The binder covers a largely hydrophobic stretch of a MoaD/ThiS family protein from Dehalococcoidia. This surface runs from a short helix and its neighbouring loops across several strands to the C-terminal tail, with charged side chains around the rim. The binder is a 75-residue miniprotein that lays two helices over it.

Target sequence: MKAVNNSISGVEEAVAKYTVEMFGLTSVVSGKRKAEMELGENVKLTDIVHGLKKVAPSLAGEVIHRDTDYLMEGFAFNINGRFYSDDRNLVLKESDRIILLAMATIG

Starting binder: MEEEIEKIEKRAKKLIKINIEEFEKFKNIIEEAKKSDDDAIEMAIFYQQALLGNAYKSLKWLERKKEEIKKKKNQ

This is the structural model for those sequences.
């Protein structure tokens, strides 16, 4: 009998580093220009916000709602320099340039 | 207590410098994302929205911090 079951399933945890740059007031509030976090798969903006409350807790109550994973009014993400920052369903990639800042939303 | 006030004051003093320096970088990021000359107005609007939003929120943040410092000094 030679049934050596070498079924060690190397379940590779897909962990990627995401960096959020903070510009203007948001960097002042956080005390940082960049916040880094490691996230899994299917990363969405709400996952970034959740991570920001962990790595930059001073943002809570000033930039991010304390009780939700949403930004407070007048703050926004800019993704790769484009308008698509308001797409809640946007799936992010490790290569995406994510910027947190205040933005006027007055039409 | 005193450490908290000092931290707030240090952040407030940096605000002017940061607002000048950081938004030059943001302008460059927006310009690099431009795909065509047709994007130019859209990118200009984006930049103006960021400038306006940051100025307004910075002022409101400073007003709140001014009141916070007053309350802490009265304790």
């Amino acid at each position: 009998m030679k049934a050596v079951n070498n079924s060690i399933s190397g379940v590779e945890e897909a962990v990627a580093k995401y960096t959020v740059e903070m510009f203007g007031l948001t960097s002042v509030v956080s005390g940082k220009r960049k916040a880094e976090m490691e996230l899994g798969e299917n990363v969405k903006l709400t996952d970034i916000v959740h991570g920001l409350k962990k790595v930059a807790p001073s943002l809570a109550g000033e930039v991010i709602h304390r009780d939700t994973d949403y930004l407070m009014e007048g703050f926004a993400f800019n993704i790769n320099g484009r308008f698509y920052s308001d797409d809640r369903n946007l799936v992010l990639k490790e290569s995406d340039r994510i910027i947190l800042l205040a933005m006027a939303t007055i039409g | 207590m005193e450490e908290e006030i000092e931290k707030i004051e240090k952040r407030a003093k940096k605000l002017i410098k940061i607002n000048i320096e950081e938004f030059e970088k943001f302008k460059n990021i927006i310009e690099e994302a431009k795909k065509s000359d047709d994007d130019a107005i859209e990118m200009a609007i984006f930049y103006q929205q960021a400038l306006l939003g940051n100025a307004y929120k910075s002022l409101k943040w400073l007003e709140r911090k001014k009141e916070e410092i007053k309350k802490k000094k009265n304790q």

Every structure here is computed, and every gain or loss in binding is a computational estimate, not a measurement. Each round applies one or more swaps to the parent sequence, meaning the best binder so far.

## Round 1: Glu42Ala/Lys65His

In the binder's second helix, Glu42 grazes target Arg82 and Lys65 forms a salt bridge with target Glu62. My guess from the prediction is that Glu42Ala/Lys65His weakens binding sharply. The variant has no reliable placement on the target. Mostly uncharged histidine would be a poor partner for Glu62, but either swap could be responsible.

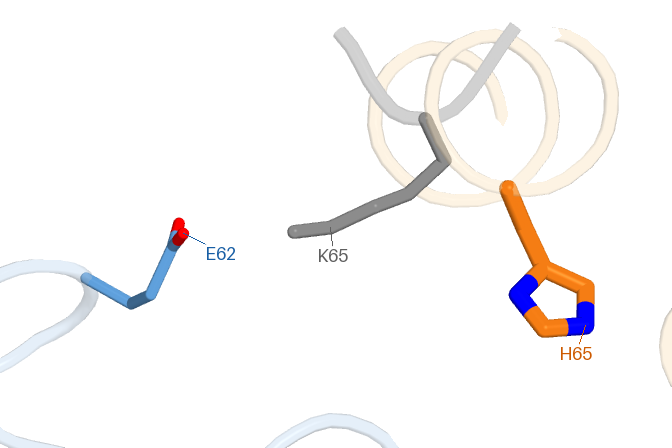
Lys65His near target Glu62, with the old side chain gray, the new one orange and target residues blue. Throughout, dashed lines are the polar contacts of just the one model drawn; some don't hold up in repeat predictions, and the text doesn't count them.

## Round 2: Asp39Glu/Glu42Leu

Asp39, in the binder's connecting loop, makes a salt bridge with target Arg82, which Glu42 only brushes. Taken as a pair, Asp39Glu/Glu42Leu may well bind far less tightly than the parent sequence, by prediction. Again no dependable complex emerges. Both rounds remove the acid at 42, which suggests it matters, though neither tests it alone.

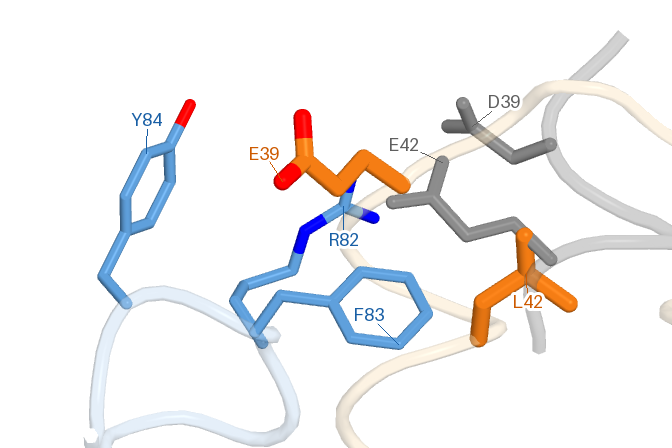
Asp39Glu/Glu42Leu overlaid on the parent's pose, with target Arg82, Phe83 and Tyr84.

## Round 3: Trp61Phe

Trp61, in the second helix, rests against Leu25, Val28 and Val29 of the target's short helix. With Trp61Phe, the binder is predicted to hold the target more loosely. Phe61 keeps Leu25 and Val29 but loses Val28, while binder Lys35 and Met43 pick up target Arg82. The smaller ring probably covers this hydrophobic patch less fully.

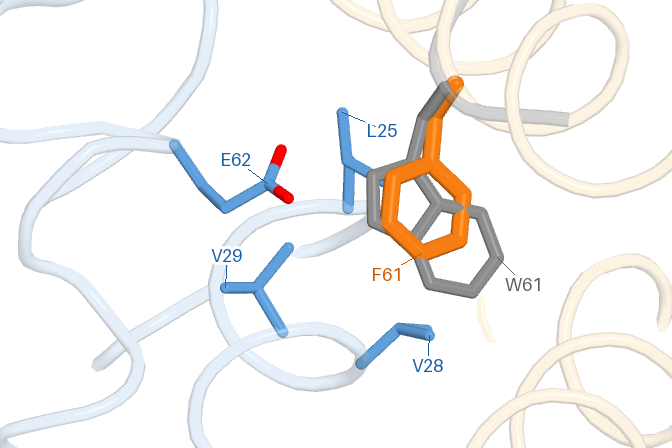
Trp61Phe with target Leu25, Val28, Val29 and Glu62.

## Round 4: Gln48Arg

Gln48 sits in the second helix and has no lasting contact with the target. Relative to the parent sequence, Gln48Arg greatly weakens the modelled association. No trustworthy binding arrangement is found, and the contacts offer no explanation.

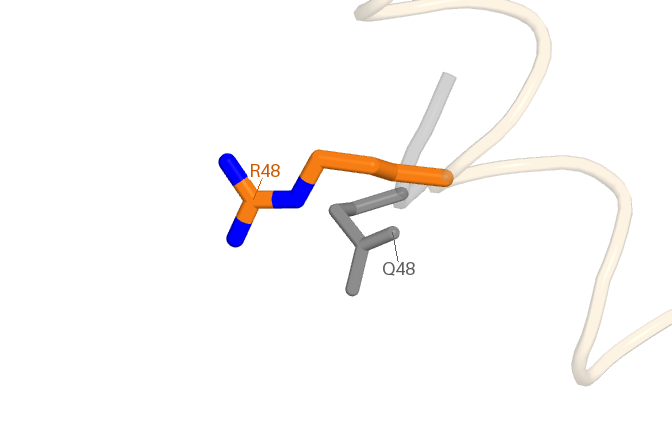
Gln48Arg, with no target residue near enough to draw.

## Round 5: Gln49Arg

The neighbouring Gln49 makes a backbone-to-backbone hydrogen bond with Ala104 in the target's tail. Trying Gln49Arg, binding to the target rises, per model. Arg49 keeps that bond, adds another to the Ala104 backbone and lies against target Met103. Arginine plausibly suits the tail because its long stem offers nonpolar surface while its tip can donate hydrogen bonds. This variant becomes the parent sequence.

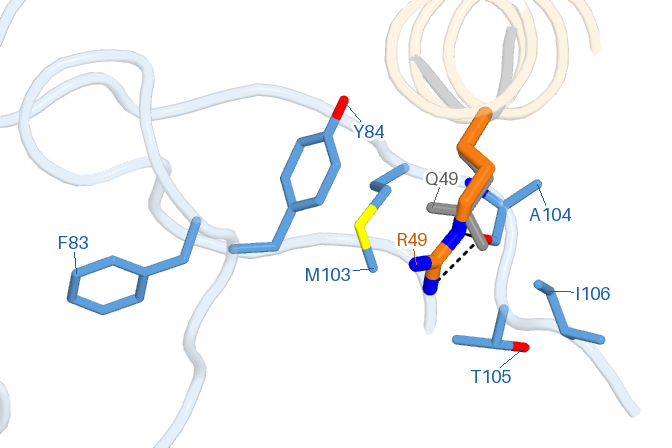
Gln49Arg with target Met103, Ala104, Thr105 and Ile106.

## Round 6: Phe46Asp/Arg49Gln

Phe46, in the second helix, contacts target Arg82, Phe83 and Tyr84, and its backbone hydrogen-bonds to Tyr84. Arg49 holds target Met103 and Ala104. Phe46Asp/Arg49Gln is probably looser than the parent sequence, going by the prediction. Asp46 retains only Phe83, and Gln49 only the backbone bond to Ala104. A small acid seems ill suited to this aromatic strand, but undoing the previous gain could account for the drop by itself.

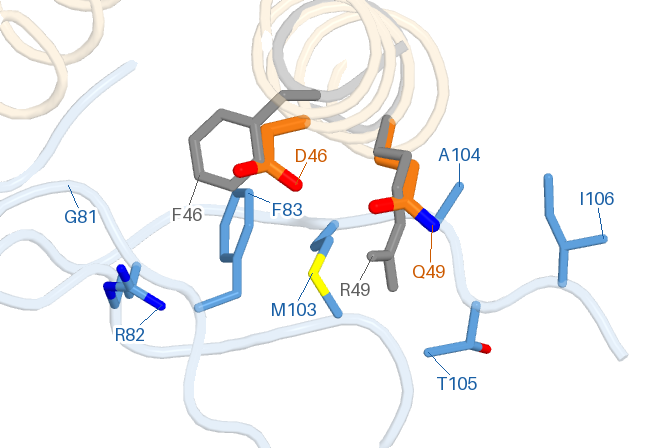
Phe46Asp/Arg49Gln with target Arg82, Phe83, Met103 and Ala104.

## Round 7: Lys25Met/Ile29Met

In the first helix, Lys25 leans on target Phe23 near the like-charged target Arg33, and Ile29 fits against target Phe23, Arg97 and Ile99. My reading of the model is that Lys25Met/Ile29Met weakens binding greatly. Met25 touches both Phe23 and Arg33, but Met29 loses Arg97, and the binder's own Phe23 leaves target Gly24 and Leu101. Relieving the charge repulsion apparently does not make up for the disturbed packing.

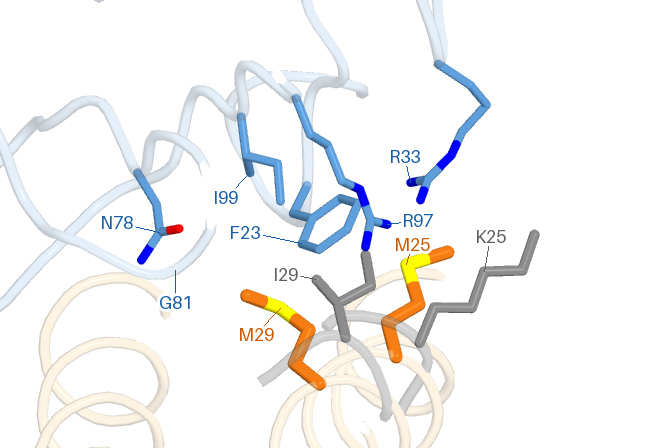
Lys25Met/Ile29Met with target Phe23, Arg33, Arg97 and Ile99.

## Round 8: Glu22Arg/Phe23Tyr

Glu22, in the first helix, forms a salt bridge with target Arg33, touches target Phe23, and hydrogen-bonds to target Ser27 and the Gly24 backbone. Binder Phe23 contacts target Gly24 and Leu101. Together, Glu22Arg/Phe23Tyr may well bind much less tightly than the parent sequence, the model suggests. Arg22 reaches the target Met22 backbone and stays against Phe23 and Arg33, while Tyr23 makes no stable contact. Facing one arginine with another is a likely cost, and the added hydroxyl may be a second.

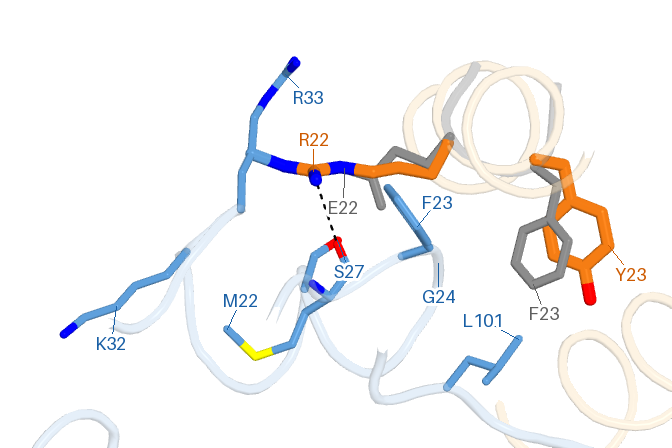
Glu22Arg/Phe23Tyr with target Met22, Phe23, Gly24, Arg33 and Leu101.

## Round 9: Glu22Phe/Ile29Leu

Glu22 supplies the polar links to target Gly24, Ser27 and Arg33, and Ile29 meets target Phe23, Arg97 and Ile99. Carrying Glu22Phe/Ile29Leu, the binder is expected to grip more loosely. Phe22 lies against target Phe23 and Gly24 without those links, and Leu29 shifts to target Asn78 and Ile99. Binder Tyr47 gains contacts with target Asn78, Gly81 and Phe83, but these seem not to repay the lost salt bridge and altered fit.

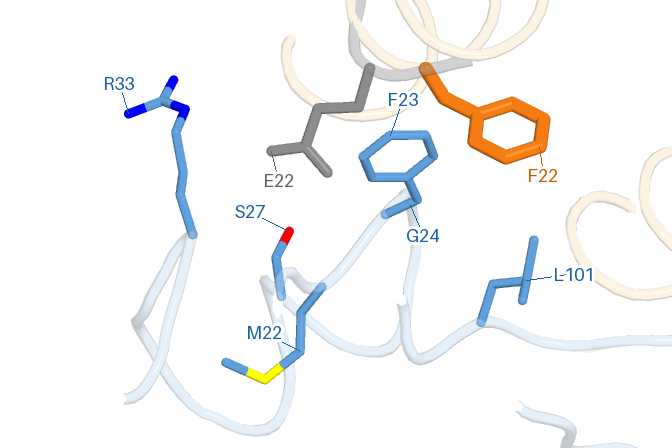
Glu22Phe with target Phe23, Gly24, Ser27 and Arg33.

## Round 10: Phe26Thr/Lys34Phe

Phe26, in the first helix, nestles among target Phe23, Asn78, Ile99 and Leu101. Further along, Lys34 lies against the like-charged target Arg82. Compared with the parent sequence, Phe26Thr/Lys34Phe severely weakens the predicted association. Neither new residue stays in touch with the target, and binder Glu22 loses its hydrogen bonds to target Gly24 and Ser27. Threonine is probably too small for the site, though the swap at 34 may contribute.

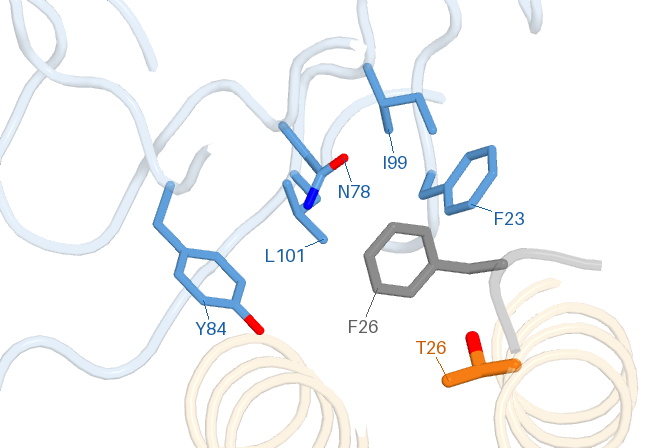
Phe26Thr with target Phe23, Asn78, Tyr84, Ile99 and Leu101.

## Round 11: Ala33Ser

Ala33, late in the first helix, sits against target Gly81 and Arg82, with a backbone hydrogen bond to Arg82. On trying Ala33Ser, computed binding drops. Ser33 stays on Gly81 and hydrogen-bonds to its backbone, but gives up Arg82. This close approach to a target loop seems to favor a plain methyl group over a hydroxyl.

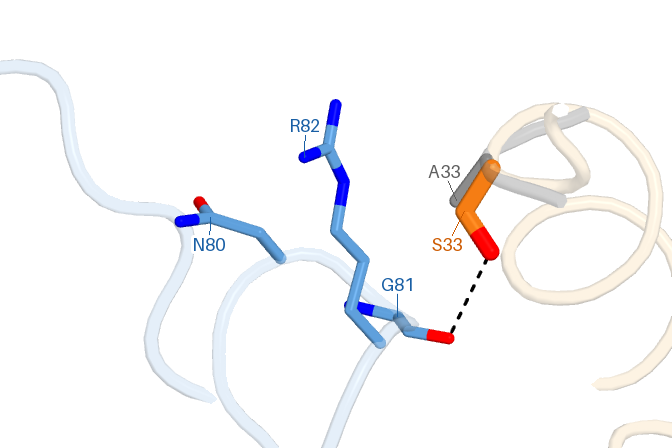
Ala33Ser with target Asn80, Gly81 and Arg82.

## Round 12: Gly53Tyr/Trp61Ile

Gly53, in the second helix, skims target Ala102, Met103 and Ala104, while Trp61 covers target Leu25, Val28 and Val29. Gly53Tyr/Trp61Ile is probably far looser than the parent sequence, according to the model. No credible complex is produced. Tyrosine may crowd the tail where glycine leaves room, and isoleucine offers less surface than tryptophan, but the two effects cannot be separated.

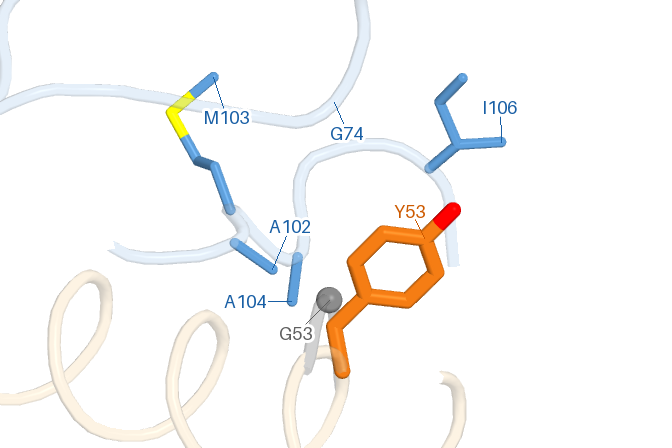
Gly53Tyr with target Gly74, Ala102, Met103 and Ala104.

## Round 13: Ile29Asp/Lys65Tyr

Ile29 touches target Phe23, Arg97 and Ile99, and Lys65 pairs with target Glu62. My guess, based on the computed result, is that Ile29Asp/Lys65Tyr weakens binding by a wide margin. Asp29 has no persistent partner, even with Arg97 in the area, and Tyr65 replaces the salt bridge with a hydrogen bond to Glu62. Losing hydrophobic packing at one site and charge pairing at the other could both matter.

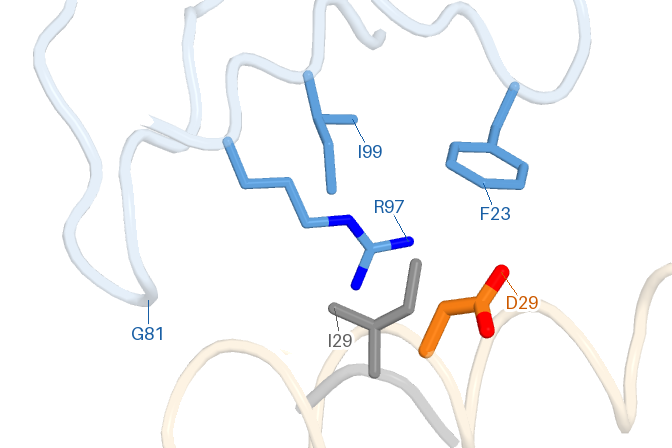
Ile29Asp with target Phe23, Gly81, Arg97 and Ile99.

## Round 14: Lys25Arg

Lys25 rests on target Phe23, close to target Arg33. Taken alone, Lys25Arg may well bind far less tightly than the parent sequence, in the model's estimate. Arg25 keeps Phe23 and gains a salt bridge with target Glu21, but sits near both Arg33 and Arg97 of the target. Binder Glu22 loses target Ser27, and binder Phe23 loses target Gly24. The bulkier charged tip may fit badly here, and a new salt bridge is no guarantee of a predicted gain.

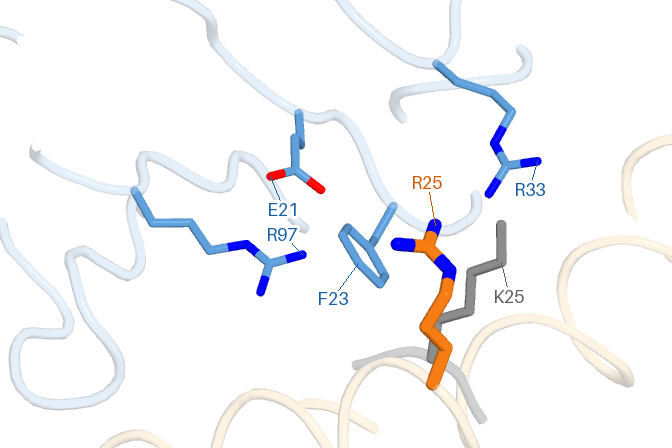
Lys25Arg with target Glu21, Phe23, Arg33 and Arg97.

## Round 15: Phe26His

Phe26 occupies the site formed by target Phe23, Asn78, Ile99 and Leu101. With Phe26His, the binder is predicted to hold on much more loosely. His26 makes only a glancing contact with Leu101, and binder Ile18 loses target Val28. Together with the threonine variant, this single swap suggests that the site needs a large nonpolar side chain, and that a smaller, polar ring will not do.

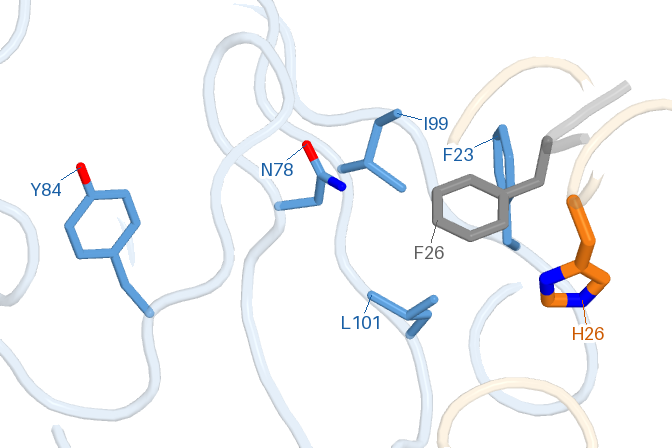
Phe26His with target Phe23, Asn78, Tyr84, Ile99 and Leu101.

## Round 16: Glu22Asp/Glu32Leu

Glu22 engages target Phe23, Gly24, Ser27 and Arg33, whereas Glu32, also in the first helix, has no regular target partner. Relative to the parent sequence, Glu22Asp/Glu32Leu strengthens the modelled association. Asp22 drops Ser27 but keeps Phe23, the Gly24 backbone bond and the Arg33 salt bridge, and binder Glu21 now pairs with Arg33 too. Leu32 stays off the target, and binder Phe23 loses its contacts. The shorter acid may let its neighbour share Arg33, or leucine may steady the helix. Both swaps enter the parent sequence.

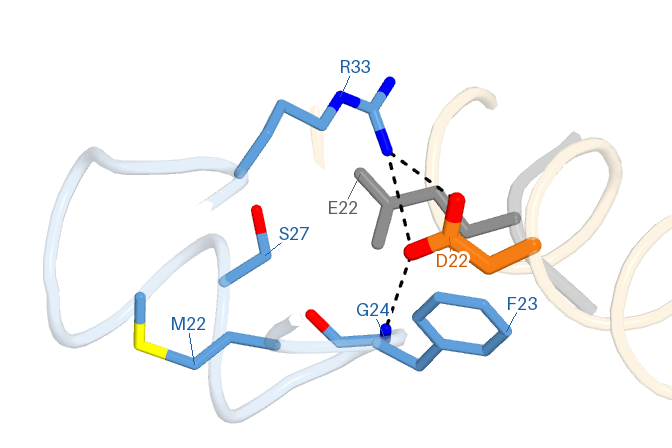
Glu22Asp with target Phe23, Gly24, Ser27 and Arg33.

## Round 17: Lys57Gln

Lys57, in the second helix, lies along target Gly74, Phe75 and Ala102 and hydrogen-bonds to the target Glu73 backbone. When Lys57Gln is tried, binding falls, per model. Gln57 keeps Phe75 and Ala102 but loses Glu73 and Gly74, while binder Trp61 gains a hydrogen bond to target Glu62. Glutamine is probably too short to reach across to that backbone.

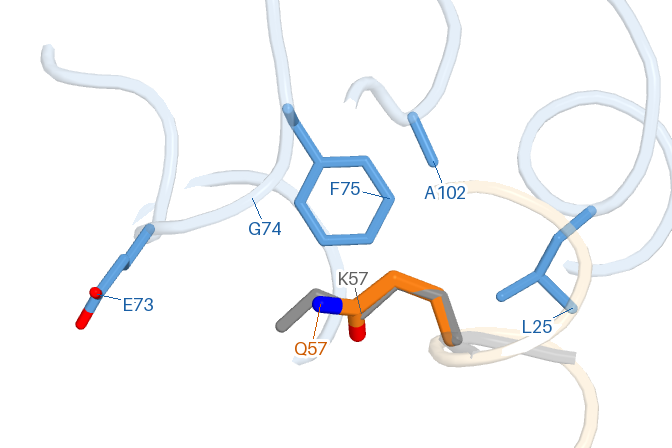
Lys57Gln with target Glu73, Gly74, Phe75 and Ala102.

## Round 18: Lys57Gln/Trp61Phe

Lys57 spans target Glu73, Gly74, Phe75 and Ala102, and Trp61 sits over target Leu25, Val28 and Val29. Lys57Gln/Trp61Phe is probably looser than the parent sequence, as computed. Gln57 again loses Glu73 and Gly74. Phe61 reaches all of tryptophan's partners this time, so any cost there more likely reflects ring size than the loss of Val28. Each swap lowers predicted binding alone, and combining them brings no rescue.

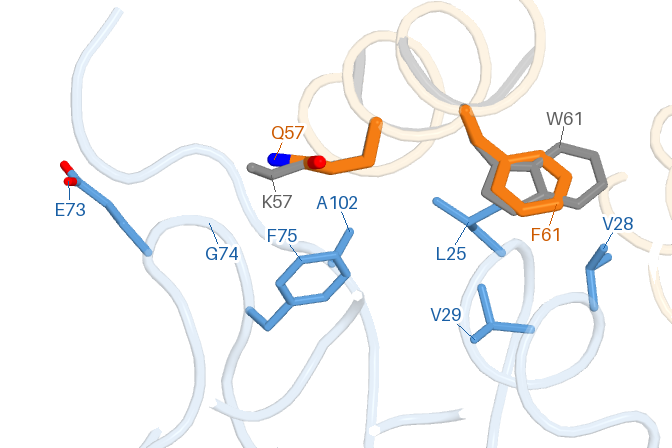
Lys57Gln/Trp61Phe with target Leu25, Val28, Val29, Glu73, Gly74 and Phe75.

## The resulting binder

The best design comes from round 16 and carries Glu22Asp/Glu32Leu/Gln49Arg. It is predicted to bind far better than the starting binder, with a confidently modelled interface.

Final binder: MEEEIEKIEKRAKKLIKINIEDFEKFKNIIELAKKSDDDAIEMAIFYQRALLGNAYKSLKWLERKKEEIKKKKNQ

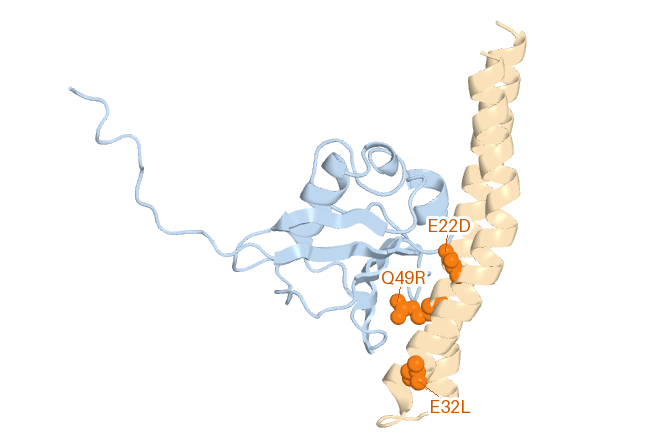
The whole final complex, with the target pale blue, the binder pale orange and the side chains that differ from the start as orange spheres.

## What this target wants

The predictions favor a hydrophobic centre. Binder Phe26 sits among target Phe23, Ile99 and Leu101, with Ile29 beside it and Phe46 against the target's Phe83 and Tyr84. On the short target helix, tryptophan at binder position 61 does better than phenylalanine, alongside the untested Leu15 and Ile18. The evidence for 26 and 61 includes single swaps, while that for 29 and 46 rests on pairs.

Around this centre, the predictions favor arginine at binder position 49 for the target's tail, lysine at 57 for the Glu73 backbone, lysine over arginine at 25, and alanine over serine at 33. Paired swaps also point to an acid at 22 facing target Arg33 and a positive charge at 65 facing target Glu62.

They disfavor small or polar replacements in the hydrophobic centre and arginine at 48. Less certainly, they argue against bulk at 53 and against removing the acid at 42.